User: The target is the MATH domain of Arabidopsis thaliana protein At3g58400: RSRSQNLITEMILLLRVSLHPFVVDGCKWCLTAYPKGYNFIGYLSLYLEVADNGSLPFGWRRHARYTLTLVNQNSKKSFQPNEVQEWFDDSIKWGCPSMFPLNEIHAKDSGFLVNGELKIVAEI

The starting antibody Fv is: VH: QVQLVQSGAEVKKPGASVKVSCKAFGYTFTDYIMHWVRQAPGQGLEWVGWIYPRDGGTNYAQKFQGRVTMTRDTSISTAYMELSRLRSDDTAVYYCARQSYNNGPLDIWGQGTMVTVSS VL: DIQMTQSPSSVSASVGDRVTIACRASESVEKYLNWYQQRPGKAPQLLIYAAKRLQSGVPSRFSGSGSGTDFTLTINSLQPEDFATYYCQQGYTSSVTFGGGTKLEIK

Predicted complex (target, then binder):
């Protein structure tokens, strides 16, 4: 099972942040964070997709078992929803629109947002 | 097996309130948004709102804002919808439905609860 | 709110026919469009998600297509058990909306 750790520089004015792509089992993946939600008001949204999928052969697909973790950077409890299994292709990205409540992320001393940064870990 | 089981039919007078329950089985209740959808006799599906059981956060259709309250009890994996100041056009079957974790559809539906509002 | 318009509102067809139902969104929902089948007296059941993906157990005679604002549901060889009402639903925003439904009657 492969892991990738990413830091998101918190951009309070940004609606969408695409993270640096990473490779697991020969497949290039991209996480996208929506710090104000992906049409999900009040939540951080996280989505996973196959990177550069326009260069893939017609009819491509990839099966993944994945987890996403919002890391608590102050040694408190991190948040990890249940593992998901799904097929990826060019039709849809998969993820967690309700990853974590924004008011809890921005709460003083919550430990998730430190120096304007969130930390997420994807395991594929 | 994954299943949603709702409370039984209700008959109410105008001006009263009704509280419908939806108990979840076979999955982690707190990980999935729960929707409420109603259907008046002979009519289409009408979204009422959702609750996220993890934190109790809600989102209500504007038509129901101020009259609907959605709650949950995570210790018994049960969601509730309460609709107040009932009127005859609130007569409908009320469904709970789970949203798939992976930003997908309403993949599991309860059997429905008939609420009849009559004088 | 994103408005979902279905057409036709009803259709009568014979066993073996090909039936197409349209769903139009007032603004782009990308591919976050789902279809439900509701048989008389029953709760709705998921039929198609992500515009084209069949839910487990759904017969291959059902297919979905479209993206953005225009979507279709097709039944390629209508069977008697397909007598039902069909609803589209956008899952793009947290404020969910349904189409008005299409009632399919079997001659």
């Amino acid at each position: 099972r492969s892991r990738s750790q990413n830091l998101i520089t918190e951009m309070i004015l940004l609606l969408r942040v695409s993270l640096h792509p990473f490779v697991v089992d020969g497949c290039k993946w991209c996480l996208t964070a929506y710090p104000k939600g992906y049409n999900f008001i009040g939540y951080l949204s996280l989505y996973l997709e196959v990177a550069d999928n326009g260069s893939l052969p017609f009819g491509w697909r990839r099966h993944a078992r994945y987890t996403l973790t919002l890391v608590n950077q102050n040694s408190k409890k991190s948040f990890q929803p249940n593992e998901v299994q799904e097929w990826f292709d060019d039709s849809i990205k998969w993820g967690c629109p309700s990853m974590f409540p924004l008011n809890e992320i921005h709460a003083k001393d919550s430990g998730f947002l430190v120096n304007g940064e969130l930390k997420i870990v994807a395991e594929i | 097996q994954v299943q949603l089981v709702q409370s039984g039919a209700e008959v109410k007078k105008p001006g009263a309130s009704v509280k419908v329950s939806c108990k979840a089985f076979g999955y982690t209740f707190t990980d999935y948004i729960m929707h409420w959808v109603r259907q008046a006799p002979g009519q289409g599906l009408e979204w009422v709102g959702w609750i996220y059981p993890r934190d109790g956060g809600t989102n209500y259709a504007q038509k129901f804002q101020g009259r609907v309250t959605m709650t949950r009890d995570t210790s018994i994996s049960t969601a509730y919808m309460e609709l107040s100041r009932l009127r005859s056009d609130d007569t409908a079957v009320y469904y709970c439905a789970r949203q798939s974790y992976n930003n997908g559809p309403l993949d599991i539906w309860g059997q429905g609860t008939m609420v009849t509002v009559s004088s | 709110d994103i408005q979902m318009t279905q057409s036709p509102s009803s259709v009568s067809a014979s066993v073996g026919d090909r039936v197409t139902i349209a769903c139009r969104a007032s603004e782009s929902v990308e591919k976050y469009l789902n279809w439900y089948q509701q048989r008389p007296g029953k709760a709705p059941q998921l039929l198609i998600y992500a515009a084209k993906r069949l839910q487990s157990g759904v017969p291959s005679r059902f297919s979905g297509s479209g993206s953005g604002t225009d979507f279709t549901l097709t039944i390629n060889s209508l069977q008697p058990e397909d007598f039902a009402t069909y609803y589209c639903q956008q899952g793009y925003t947290s404020s969910v909306t349904f189409g008005g439904g299409t009632k399919l009657e079997i001659k």

How does it sit?

Advisor: All structures and binding effects here come from computation rather than measurement. H: and L: mark the antibody's heavy and light chains, unprefixed residues are the target's, and numbering is sequential along each chain.

CDR-H3 lies against the strand carrying Trp94, Gly95 and Cys96. H:Ile33, H:Trp50 and L:Ser94 gather around Phe40 in a target loop, H:Tyr52 meets Tyr43, and L:Arg53 forms salt bridges with Glu86 and Asp89.

User: If H:Tyr101Phe + H:Asn103Gly were the only difference from the parent sequence, would binding remain the same?

Advisor: No, it is predicted to decrease. H:Tyr101 rests against Pro81, Val84 and Cys96, while H:Asn103 contacts Tyr47, Trp94 and Pro97 and hydrogen-bonds to the target backbone. The mutations remove a hydroxyl and an entire side chain, but without a reliable pose neither can be singled out.

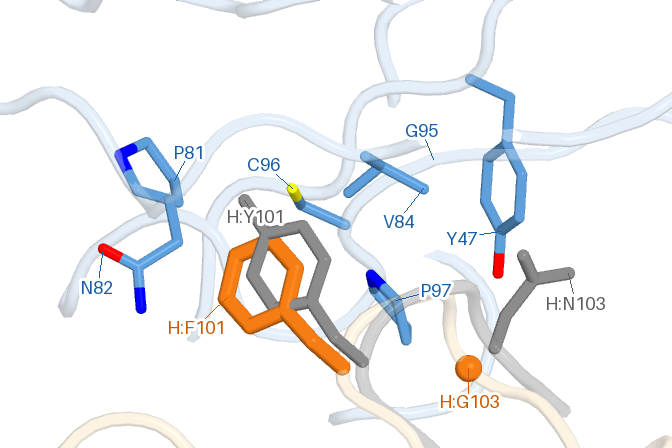
H:Tyr101Phe + H:Asn103Gly near Tyr47, Pro81 and Gly95, with old side chains gray, new ones orange and target residues blue. Each close-up shows one of several predicted models, with close polar atoms joined by dashes; a bond that most other predictions lack is treated as absent in the text.

User: Does H:Arg54Ser + H:Tyr101Phe hurt binding?

Advisor: Yes, predicted binding suffers badly. H:Arg54 lies against Phe79, which a short serine may be unable to reach. That is only an inference, since the mutations come together and the design's placement is uncertain.

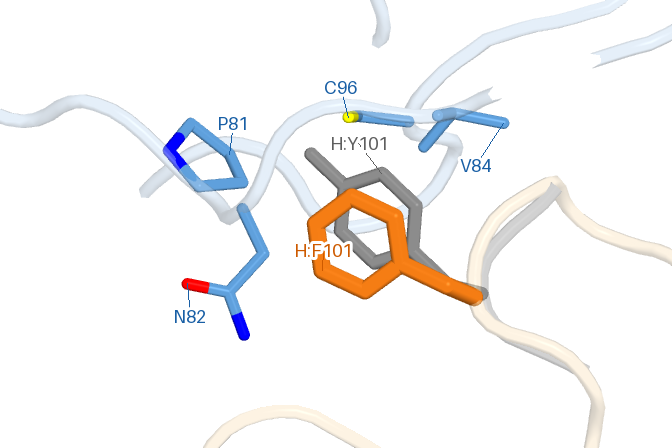
H:Tyr101Phe beside Pro81, Val84 and Cys96.

User: Should L:Arg53Met + L:Ser94Tyr go into the affinity-maturation round?

Advisor: No; it seems to undermine modelled binding. Methionine cannot replace arginine's salt bridges, and tyrosine may crowd the spot where L:Ser94 hydrogen-bonds to Asn39. No dependable structure shows which matters.

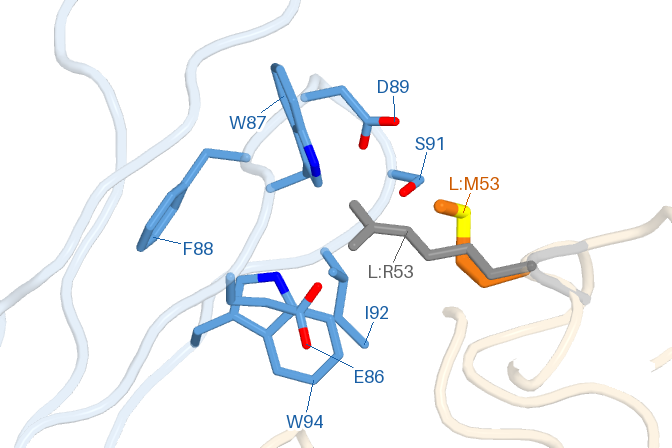
L:Arg53Met laid onto the earlier pose, near Glu86, Asp89 and Trp94.

User: Does H:Asn103Gly + L:Tyr92Gly leave affinity intact?

Advisor: No, predicted affinity drops. The parent's L:Tyr92 leans on Tyr38 and Asn39, and H:Asn103 on Tyr47 and Trp94. Glycines plausibly give up that surface and loosen both loops, though the new contacts are unresolved.

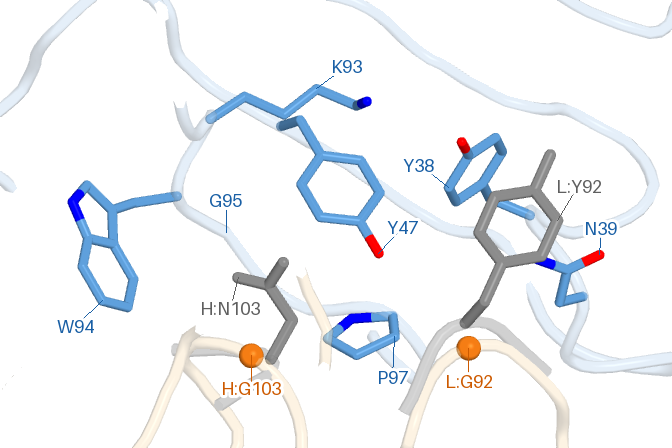
H:Asn103Gly + L:Tyr92Gly with Tyr38, Asn39, Tyr47 and Trp94.

User: Does L:Lys31Tyr leave binding unchanged?

Advisor: No, computed binding goes up. Lysine at this CDR-L1 position contacts Ser91, whereas tyrosine also reaches Ile92. Its ring probably suits that hydrophobic side chain better than flexible, charged lysine does. This design becomes the parent sequence.

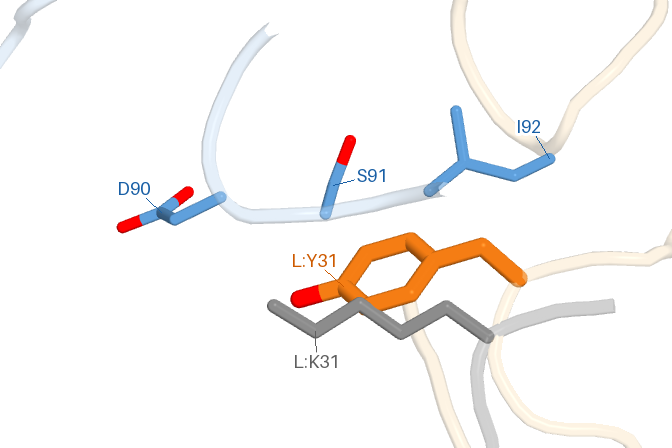
L:Lys31Tyr beside Ser91 and Ile92.

User: With L:Ser94Tyr as the only difference, would binding stay the same?

Advisor: No, it is expected to fall sharply. This CDR-L3 serine sits against Phe40 and shares a backbone hydrogen bond with Asn39. The mutant cannot be placed reliably, but such a close approach probably leaves little room for a ring.

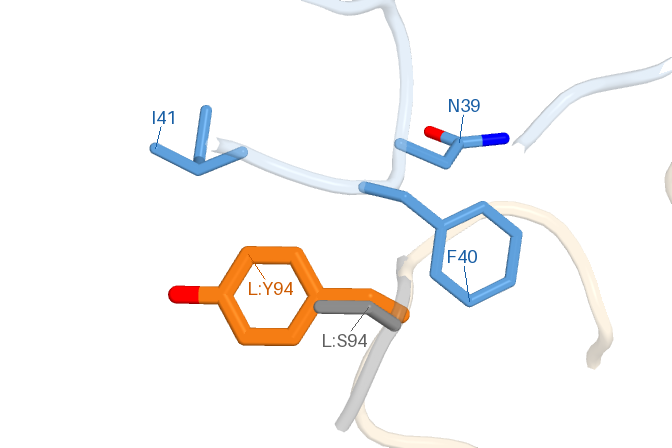
L:Ser94Tyr beside Asn39 and Phe40.

User: Does H:Ile33Trp + L:Glu30Tyr hurt binding?

Advisor: Yes, severely, in the prediction. H:Ile33 touches Phe40, and L:Glu30 hydrogen-bonds to Tyr38. Larger aromatics could disrupt either contact, and no trustworthy pose separates these possibilities.

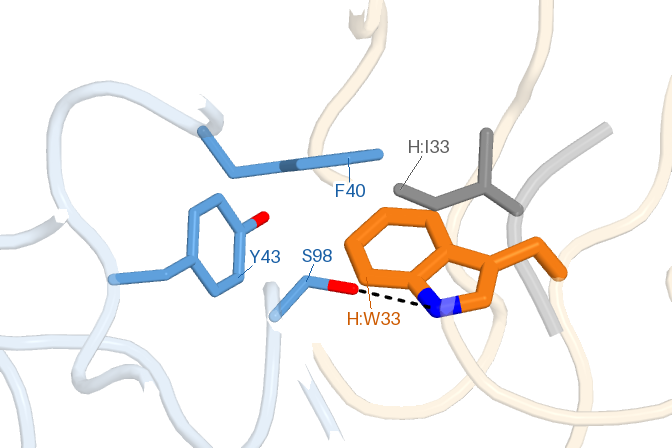
H:Ile33Trp near Phe40, Tyr43 and Ser98.

User: On the current parent, should H:Tyr101Phe + H:Asn103Gly go into affinity maturation?

Advisor: No; it appears to weaken computed binding here too. H:Phe101 retains the contacts with Pro81, Val84 and Cys96. H:Gly103, however, only grazes Gly95, losing asparagine's contact with Trp94 and its hydrogen bonds to the Lys93 and Gly95 backbone. That makes glycine the likelier cause.

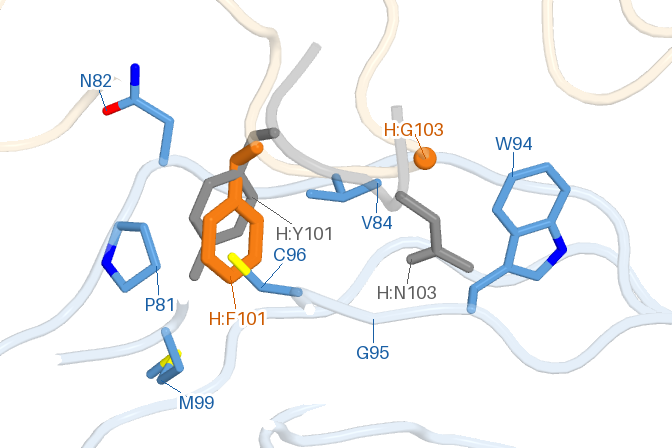
H:Tyr101Phe + H:Asn103Gly with Pro81, Trp94, Gly95 and Cys96.

User: Does L:Thr93Ser + L:Ser94Trp leave affinity intact?

Advisor: No, predicted affinity drops steeply. L:Thr93 only brushes Asn39, while L:Ser94 is bonded to its backbone. The design has no clear pose, but crowding by tryptophan would fit the earlier tyrosine result.

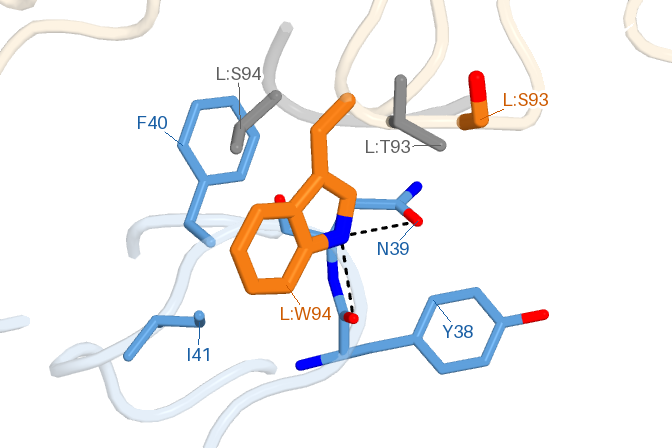
L:Thr93Ser + L:Ser94Trp beside Tyr38, Asn39 and Phe40.

User: Does L:Tyr49Ala leave binding unchanged?

Advisor: Yes, modelled binding is about the same. This framework tyrosine hydrogen-bonds to Glu86 and touches Trp94, and alanine keeps neither contact. New hydrogen bonds, from H:Asn102 to Glu86 and from L:Tyr31 to the Lys93 backbone, may compensate. The parent sequence keeps its tyrosine.

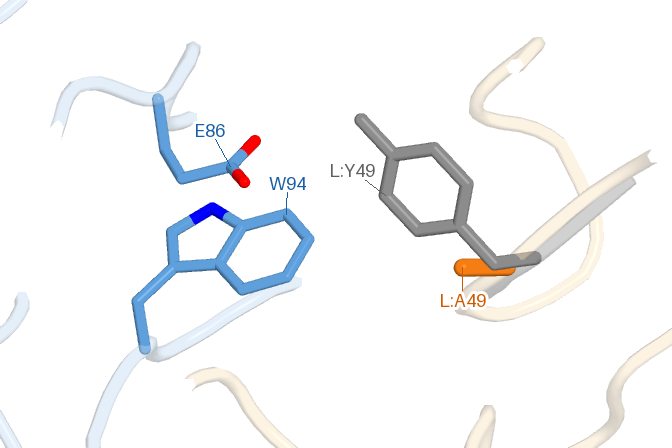
L:Tyr49Ala near Glu86 and Trp94.

User: If H:Arg54Ile were the only change, would binding remain the same?

Advisor: No, it is predicted to increase. In this parent, the CDR-H2 arginine contacts Phe100 and forms a salt bridge with Glu104. Isoleucine gives up the bridge but nestles among Phe79, Phe100 and Pro101, suggesting that this patch prefers a hydrophobic partner, which the earlier serine could not supply. Elsewhere, H:Asn102 gains hydrogen bonds to Tyr66 and Glu86, and L:Lys52 to Ser91. The mutation is carried forward.

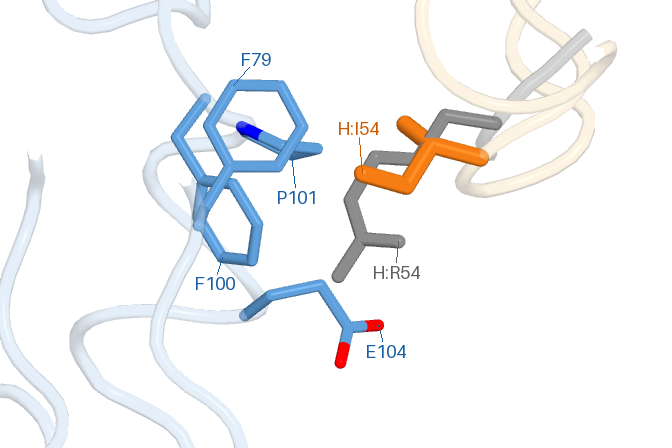
H:Arg54Ile among Phe79, Phe100, Pro101 and Glu104.

User: Does H:Asp31Tyr + H:Tyr101Phe hurt binding?

Advisor: No, it helps predicted binding. In CDR-H1, aspartate touches only Phe79, while tyrosine extends along Phe79, Gln80 and Pro81. H:Phe101 keeps Pro81 and Cys96 and adds Leu68 and Met99, nonpolar neighbors that may suit a ring without a hydroxyl.

The added packing seems to outweigh lost hydrogen bonds from H:Tyr32 to Asn82 and from H:Asn102 to Glu86. Neither mutation is tested alone, so the credit goes to the pair, and both join the parent sequence.

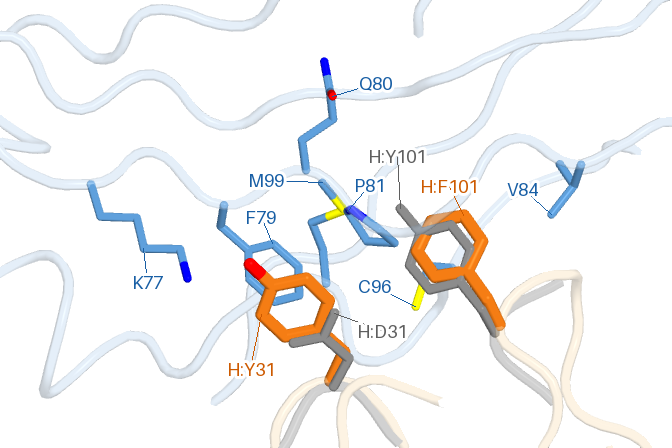
H:Asp31Tyr + H:Tyr101Phe with Phe79, Gln80, Pro81 and Met99.

User: Should H:Trp50Leu + L:Thr93His go into the maturation round?

Advisor: No; it seems to undermine computed binding greatly. H:Trp50 spans Phe40 and Tyr43, but leucine makes no lasting contact. L:His93 skims Asn39 much as threonine does. Although CDR-H3 contacts also shift, losing the broad tryptophan ring is the likeliest explanation.

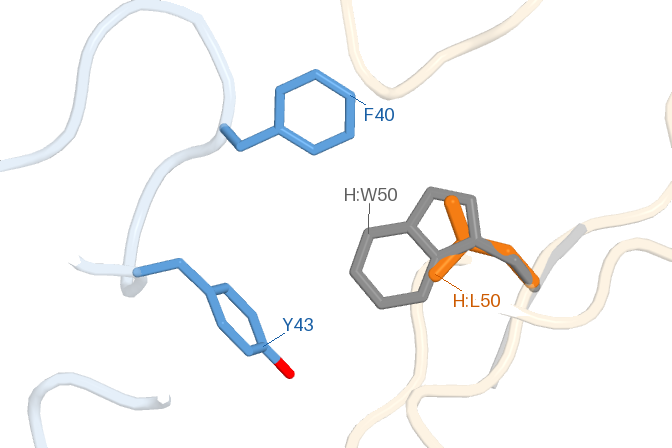
H:Trp50Leu beside Phe40 and Tyr43.

User: Does H:Asn103Leu + L:Tyr32Trp leave affinity where it is?

Advisor: No, predicted affinity actually increases. H:Leu103 loses the hydrogen bond to Lys93 but keeps Trp94 and the backbone bond with Gly95, and adds Tyr47. In CDR-L1, tyrosine only grazes Tyr47 and Lys93, whereas tryptophan settles against Tyr47 and Pro97. Together they appear to cover this largely nonpolar surface more fully, and both are kept.

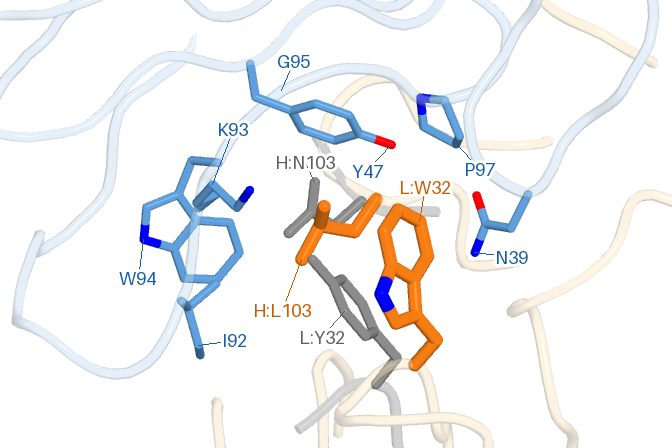
H:Asn103Leu + L:Tyr32Trp around Tyr47, Trp94 and Pro97.

User: Does H:Leu103Gly leave binding unchanged?

Advisor: No, modelled binding goes down. The backbone bond with Gly95 survives, but the contacts with Tyr47 and Trp94 disappear, and H:Phe101 loses Leu68, Val84 and Gly95. Leucine therefore seems both to supply packing and to steady its loop.

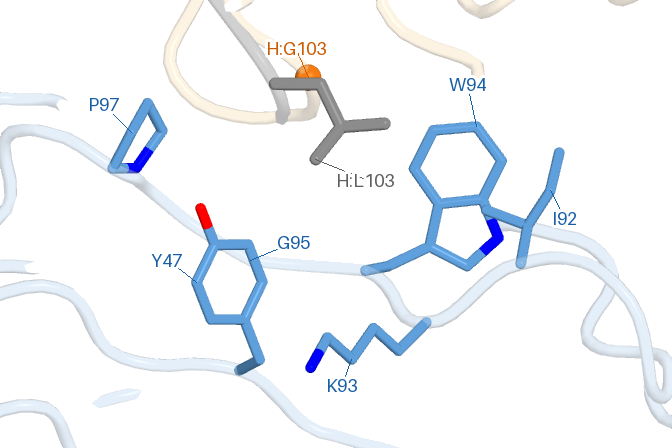
H:Leu103Gly near Tyr47, Trp94 and Gly95.

User: If only H:Tyr52Lys differed from the parent sequence, would binding remain the same?

Advisor: No, a large decrease is predicted. This CDR-H2 tyrosine lies against Tyr43 and hydrogen-bonds to the backbone of Ser98 and Met99. Lysine probably cannot reproduce that combination of flat ring and positioned hydroxyl, though its own contacts remain uncertain.

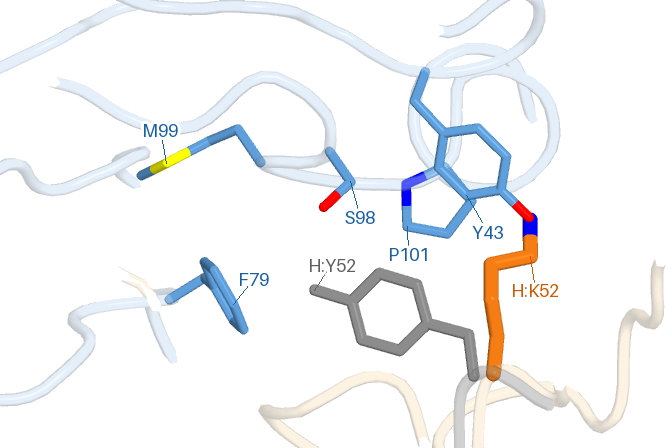
H:Tyr52Lys laid onto the earlier pose, near Tyr43, Ser98 and Met99.

User: Which design ranks highest overall?

Advisor: The one carrying H:Asp31Tyr + H:Arg54Ile + H:Tyr101Phe + H:Asn103Leu + L:Lys31Tyr + L:Tyr32Trp. Its interface is modelled with confidence, and it is predicted to bind far better than the start.

Its sequence is: VH: QVQLVQSGAEVKKPGASVKVSCKAFGYTFTYYIMHWVRQAPGQGLEWVGWIYPIDGGTNYAQKFQGRVTMTRDTSISTAYMELSRLRSDDTAVYYCARQSFNLGPLDIWGQGTMVTVSS VL: DIQMTQSPSSVSASVGDRVTIACRASESVEYWLNWYQQRPGKAPQLLIYAAKRLQSGVPSRFSGSGSGTDFTLTINSLQPEDFATYYCQQGYTSSVTFGGGTKLEIK

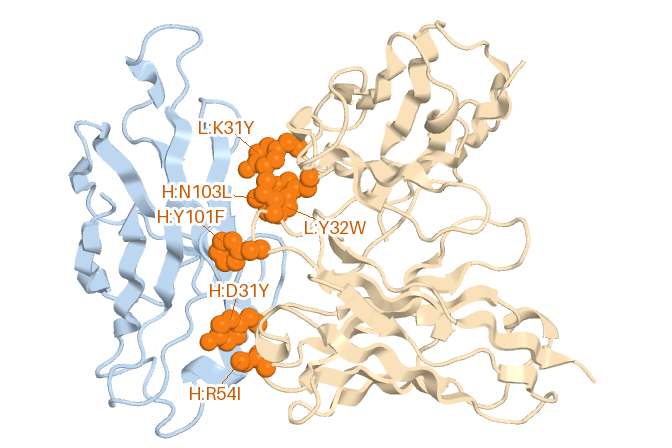
The whole final complex, with the target pale blue, the binder pale orange and side chains that differ from the start as orange spheres.

User: What does this target want from a binder?

Advisor: The predictions favor broad hydrophobic and aromatic contact. That means H:Ile54 against Phe100 and Pro101, and L:Tyr31 against Ile92. As pairs, they favor H:Tyr31 with H:Phe101 around Pro81, and H:Leu103 with L:Trp32 around Tyr47.

They also favor keeping the ring and hydroxyl of H:Tyr52 and a small residue like L:Ser94 beside Phe40. Support for the large ring of H:Trp50, the compact H:Ile33 and the positive charge of L:Arg53 is less direct, coming from paired mutations, while L:Tyr49 appears dispensable. They disfavor glycine in place of H:Leu103, lysine in place of H:Tyr52, and bulky aromatics in place of L:Ser94.